Substitutions in a nanobody against a GIY-YIG protein

The target is a bacterial GIY-YIG domain-containing protein.

Target sequence: MNDKGYFVYILLCADGTFYTGTSNDVDKRVKTHNSGKGAKYTKTRRPVKLLYTEKLTDKSAALKREIEIKKLSRMKKEKLLDMNGINWR

Starting nanobody, numbered sequentially along its chain: QVQLVESGGGLVQAGGSLRLSCVVSGSDFDSFNSGWYRQAPGKQRELVAAINPEGITYYVDSVKGRFTISKDNAKKTVYLQMNSLKPEDTADYFCNLLEIGEGAKEVWGQGTQVTVSS

Backbone model:
Amino acid sequence: MNDKGYFVYILLCADGTFYTGTSNDVDKRVKTHNSGKGAKYTKTRRPVKLLYTEKLTDKSAALKREIEIKKLSRMKKEKLLDMNGINWR
Amino acid sequence: QVQLVESGGGLVQAGGSLRLSCVVSGSDFDSFNSGWYRQAPGKQRELVAAINPEGITYYVDSVKGRFTISKDNAKKTVYLQMNSLKPEDTADYFCNLLEIGEGAKEVWGQGTQVTVSS
Repeated sequence: MNDKGYFVYILLCADGTFYTGTSNDVDKRVKTHNSGKGAKYTKTRRPVKLLYTEKLTDKSAALKREIEIKKLSRMKKEKLLDMNGINWR
Repeated sequence: QVQLVESGGGLVQAGGSLRLSCVVSGSDFDSFNSGWYRQAPGKQRELVAAINPEGITYYVDSVKGRFTISKDNAKKTVYLQMNSLKPEDTADYFCNLLEIGEGAKEVWGQGTQVTVSS
């Protein structure tokens, strides 16, 4: 059986804000965001850059994790990225 | 100003069904995570079901197979179809939007009571 894991991801938007989402194919999803067909939030804040991915066992777990990350303050999101060695600055 | 108005709660017999609605005004509905939480007396509010802009859903284990979250972007409405209701589903049910952007910003409705009699 193929690995059907899902990912939560964080984008850096052109205005410096973060966008958190979930996908089974993050690279494709980033292209969709940059084409303007991803989400209304990112459409006006293109280009977007992938900063972070985290694999979850299924789409439900990924959505739960997405909600958790979205509830983090900006400072806590920055700490998550820093702890993972991601240069978001 | 963003407002959420829940409806569809009430008293129902065990095994019955209810459909909760949450109408959203004053915001860009399409870009938000939408969710239903519930809170029974003396307990913490728990996430019951969620749906994101891509249509991916989450359900707490106790409601899987019985509850279905959906949304209608044109009507800016989030639904929770609750089937096979049990007395333990009795709670105040709250609609929630989780805004995208700087910080964690949530918008809550006033709640709608669901009472399931045995």

Every structure and outcome here is a computed view of the interface, not a laboratory measurement.

1. Will I to Y at position 100, where the binder's CDR3 rests against target Y19, Y41 and K70, let it engage more strongly? No, it is predicted to bind about as strongly, so the starting design remains the parent. Tyrosine still meets Y19 and Y41 but leaves K70, and its extra bulk appears to add nothing.

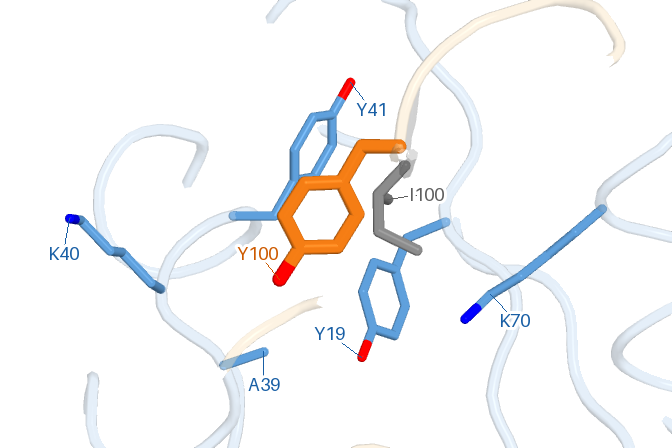
I to Y at position 100 near target Y19, Y41 and K70, with the old side chain gray, the new one orange and target residues blue. In every panel, a dashed line is a polar contact in that particular model; the discussion ignores those that don't recur across predictions.

2. What's the likely effect of Y to H at position 58, which lies against target S60, L63 and K64, plus E to Y at position 102, which touches target T17 and forms a salt bridge with R74? A predicted loss in binding, so the parent stays. Both new residues keep those neighbors, but the R74 bridge disappears, as does that between binder D28 and target K40. Lost charge pairing may contribute, though neither substitution can be singled out.

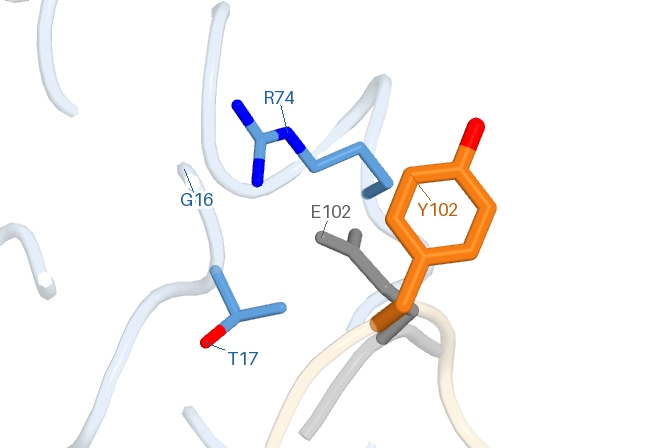
E to Y at position 102, with target G16, T17 and R74.

3. Is it likely to be harmful to combine I to M at position 51, which grazes target L63, with G to V at position 103, which skims the target around K70 and R74? No, the prediction is neutral, and neither is kept. Both positions remain peripheral, which may explain their tolerance.

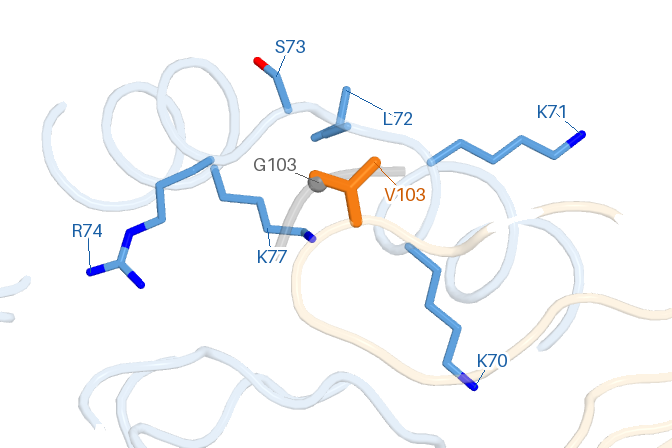
G to V at position 103, with target K70 through R74, and K77.

4. Will I to S at position 100, which contacts target Y19, Y41 and K70, plus A to G at position 104, which leans on target K71, strengthen engagement? Yes, predicted binding is stronger, and this mutant becomes the parent. Binder S100 hydrogen-bonds to K70, and the backbones of binder S100 and E102 pair with those of target T20 and F18. The smaller residues may together let CDR3 settle along this strand, outweighing lost polar contacts with target K40 and E66.

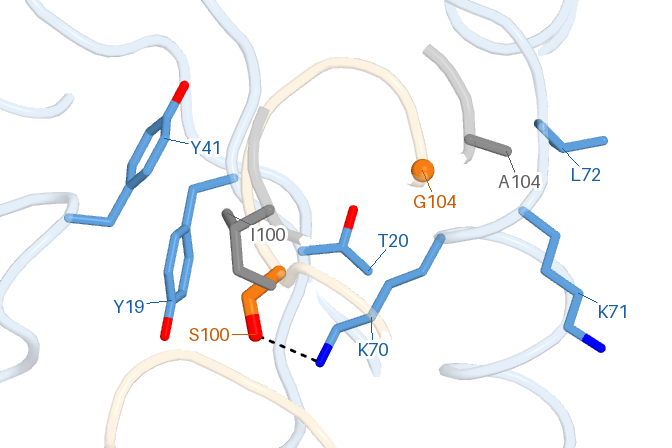
I to S at position 100 and A to G at position 104, with target Y19, T20, K70 and K71.

5. What should we expect from N to S at position 52, which touches target L63 and hydrogen-bonds to E66, with E to Y at position 99, which only brushes target Y41 and K70? A loss in modelled binding, so neither is kept. Binder Y99 reaches Y41, but S52 makes little contact. Serine may be too short, although the tyrosine could also be responsible.

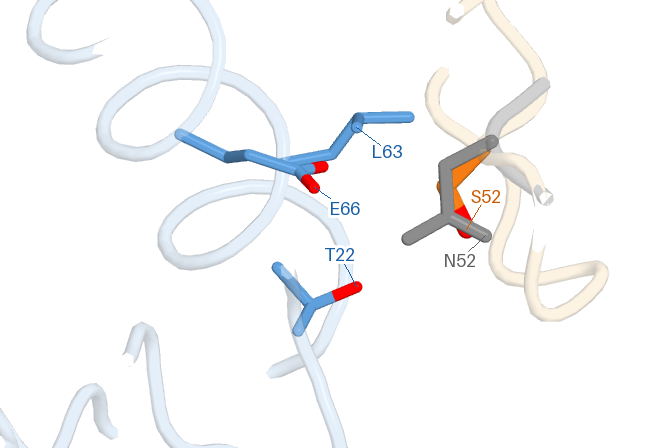
N to S at position 52, with target T22, L63 and E66.

6. Is G to R at position 101, in faint contact with target F18, Y19 and Y41, likely to harm binding? Yes, it is predicted to be harmful, and glycine stays. Arginine gains contact with Y41, and binder N33 regains a hydrogen bond to target E66, so the contacts do not explain the loss.

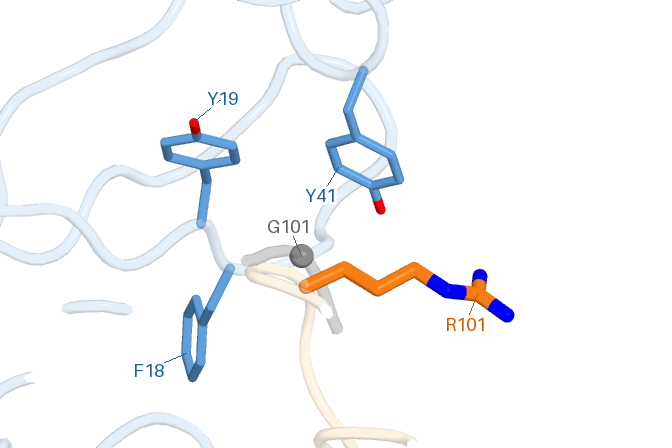
G to R at position 101, with target F18, Y19 and Y41.

7. Will the binder hold more strongly with N to F at position 52, a hydrogen-bond partner of target E66, and L to Y at position 98, which nestles against target I67, K70 and K71? No, less strongly in the prediction, and the parent stands. Binder F52 touches I67 but cannot hydrogen-bond to E66, while binder Y98 loses I67. Either loss could matter.

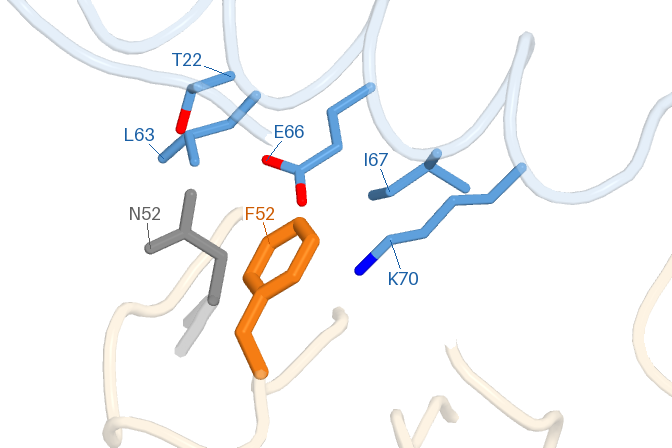
N to F at position 52, with target L63, E66 and I67.

8. What's the likely effect of S to D at position 31, where CDR1 hydrogen-bonds to the backbone of target K40 and Y41? A predicted gain in binding, making this the new parent. Aspartate retains those bonds and adds packing against target A39 and K40. Its negative charge probably suits backbone amides and the nearby lysine, although no salt bridge appears.

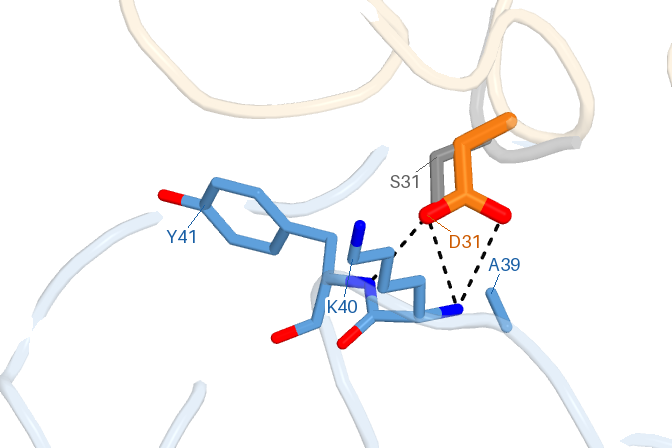
S to D at position 31, with target A39, K40 and Y41.

9. Is D to F at position 31, at that same loop of target A39, K40 and Y41, likely to hurt? Yes, computed binding weakens, so aspartate stays. The ring lies against K40 and Y41 but forfeits the hydrogen bonds to their backbone, suggesting that packing cannot replace them.

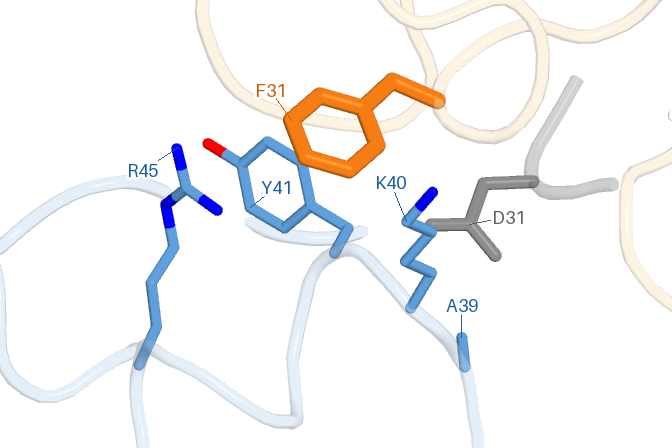
D to F at position 31, with target A39, K40, Y41 and R45.

10. Will S to T at position 100, hydrogen-bonded to target T20 and K70, plus G to I at position 101, loosely beside target F18, Y19 and Y41, tighten the hold? No, a weaker hold is predicted, and both are dropped. Binder I101 touches Y41, while T100 loses the hydrogen bonds and its contact with target Y19. Adjacent branched side chains may keep the loop from fitting the strand.

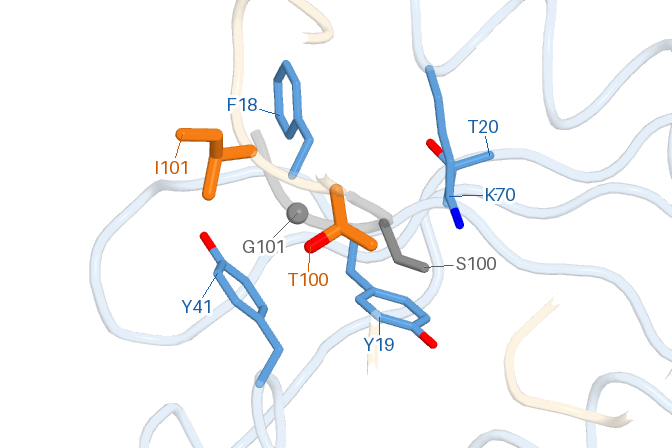
S to T at position 100 and G to I at position 101, with target Y19, T20, Y41 and K70.

11. What is likely to follow from D to G at position 31, bonded to the backbone of target K40 and Y41, with T to I at position 57, on the fringe of target K59, S60 and L63? A predicted loss in binding, leaving the parent unchanged. Binder G31 has no stable target contact and I57 remains marginal, so the missing aspartate is the more plausible cause, though it is not isolated here.

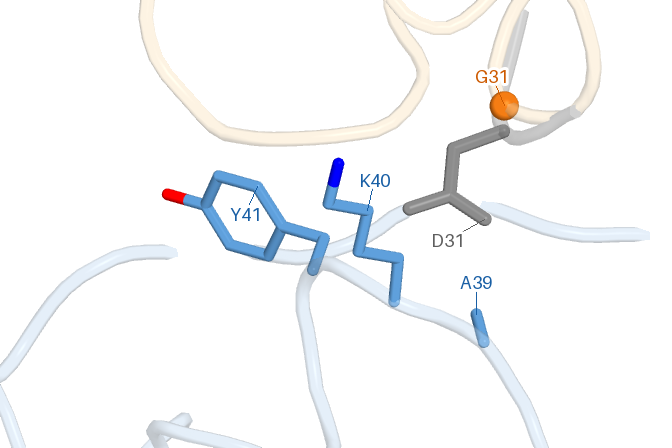
D to G at position 31, with target A39, K40 and Y41.

12. Is L to D at position 98, seated against target I67, K70 and K71, likely to be harmful? Yes, modelled binding falls, and leucine stays. Aspartate forms a salt bridge with K70 but gives up I67 and K71, and binder N33 loses its hold on K70. The charge pair apparently cannot repay the lost packing.

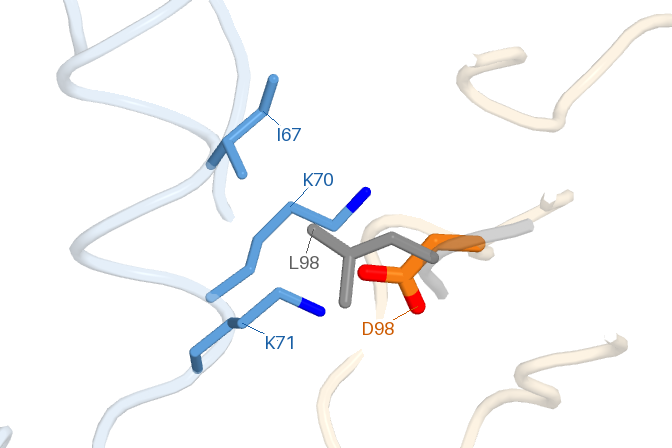
L to D at position 98, with target I67, K70 and K71.

13. Will E to T at position 102, which touches target T17, bonds to F18's backbone and pairs with R74's charge, make engagement stronger? No, it is expected to be about as strong, so glutamate stays. Threonine preserves the packing and backbone bonding without the salt bridge, suggesting that this bridge is dispensable.

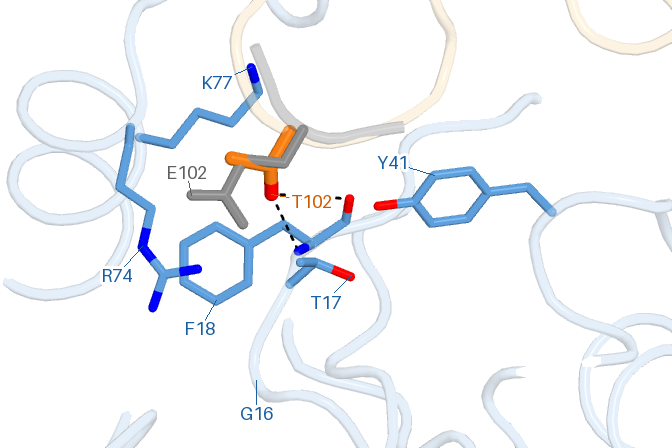
E to T at position 102, with target T17, F18 and R74.

14. What's the likely effect of Y to F at position 59, which just grazes target S60? No real change in predicted binding, and the parent is retained. Phenylalanine is similarly remote, so the hydroxyl probably contributes little.

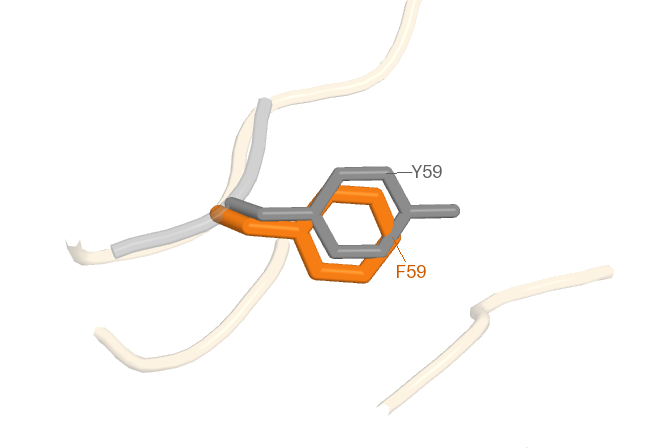
Y to F at position 59, with no target residue close enough to draw.

15. Is L to F at position 98, in contact with target I67, K70 and K71, likely to damage binding? Yes, a large loss is predicted, and leucine stays. Like tyrosine and aspartate here, phenylalanine loses I67. Leucine's shape seems to matter beyond its hydrophobicity, though the contacts do not explain why this drop is so steep.

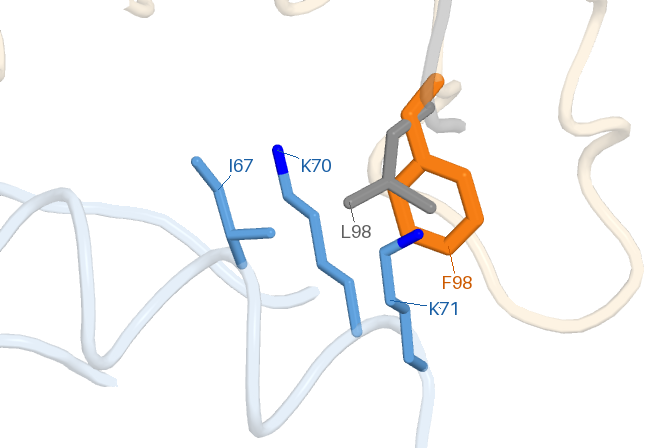
L to F at position 98, with target I67, K70 and K71.

16. Will N to T at position 33, which touches and hydrogen-bonds to target K70, give a stronger grip? No, the computed grip is about the same, so asparagine stays. Threonine hydrogen-bonds to target E66 and K70 and shifts its packing to I67, apparently an even trade.

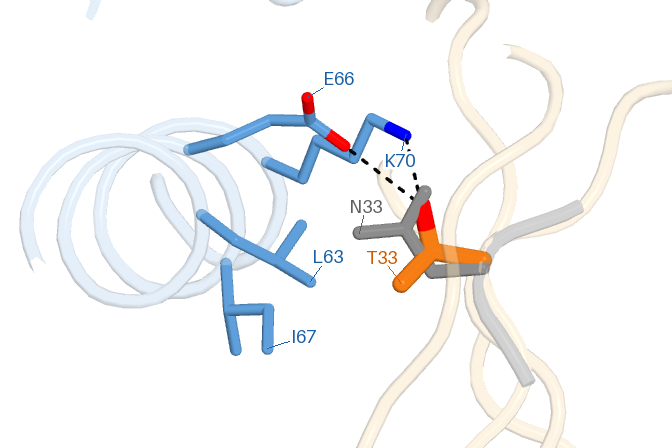
N to T at position 33, with target E66, I67 and K70.

17. What should come of D to S at position 28, beside target K40, plus S to K at position 100, which touches target Y19 and bonds to T20 and K70? A predicted loss in binding, so neither is kept. Binder S28 still touches K40, while binder K100 keeps the backbone pairing and swaps the K70 hydrogen bond for a salt bridge with target E66. Added positive charge near K70, or lost negative charge near K40, may be the cost.

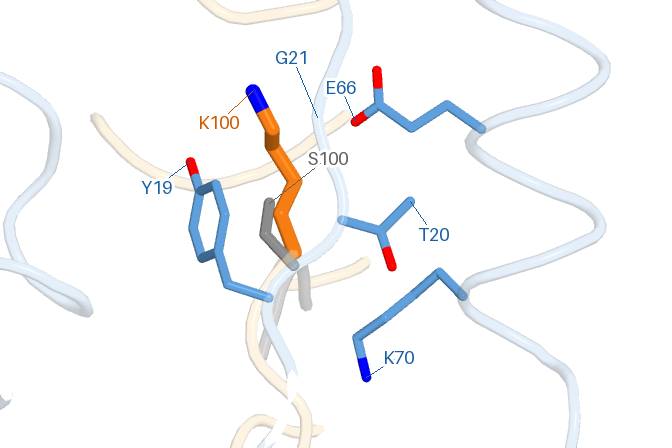
S to K at position 100, with target Y19, T20, E66 and K70.

18. Is I to F at position 56, where CDR2 meets target T22 and K59, likely to be harmful? No, it is predicted to be beneficial, and it is kept. The ring retains those contacts and extends to target S23, A62 and L63, while binder N52 gains a hydrogen bond to T22. The broader side chain probably fills the space between strand and helix better.

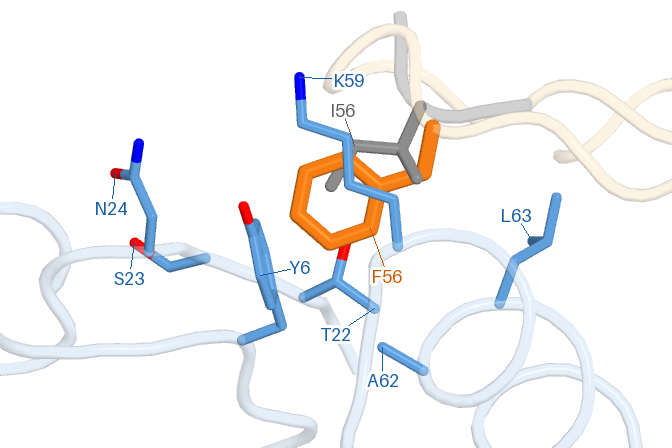
I to F at position 56, with target T22, S23, K59, A62 and L63.

The best design combines S to D at position 31, I to F at position 56, I to S at position 100 and A to G at position 104. It is predicted to bind far better than the start, with a confidently modelled interface.

Final sequence: QVQLVESGGGLVQAGGSLRLSCVVSGSDFDDFNSGWYRQAPGKQRELVAAINPEGFTYYVDSVKGRFTISKDNAKKTVYLQMNSLKPEDTADYFCNLLESGEGGKEVWGQGTQVTVSS

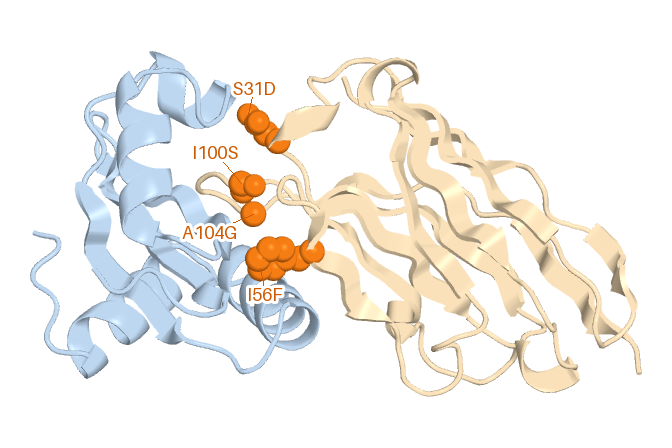
The final complex, with the target pale blue, the binder pale orange and side chains that differ from the start as orange spheres.

What does this target want from a binder? Along the target helix from K59 to K71, the predictions favor well-fitted packing from aromatic binder F56 and Y58 and aliphatic L98, with binder N33 and N52 hydrogen-bonding to target E66. They favor a CDR3 that pairs with the backbone of target F18 and T20, seen when positions 100 and 104 shrink together, and aspartate at binder position 31 to engage the backbone of target K40 and Y41. Acidic binder D28, E54, E102 and E106 meet target K40, R29, R74 and K71, respectively, though the charge at 102 seems optional.

The predictions disfavor a ring or aspartate at binder position 98, losing the hydrogen bonds at 31, and arginine in place of glycine at 101. Replacing binder N52 or S100 also looks risky, although that evidence comes only from paired substitutions.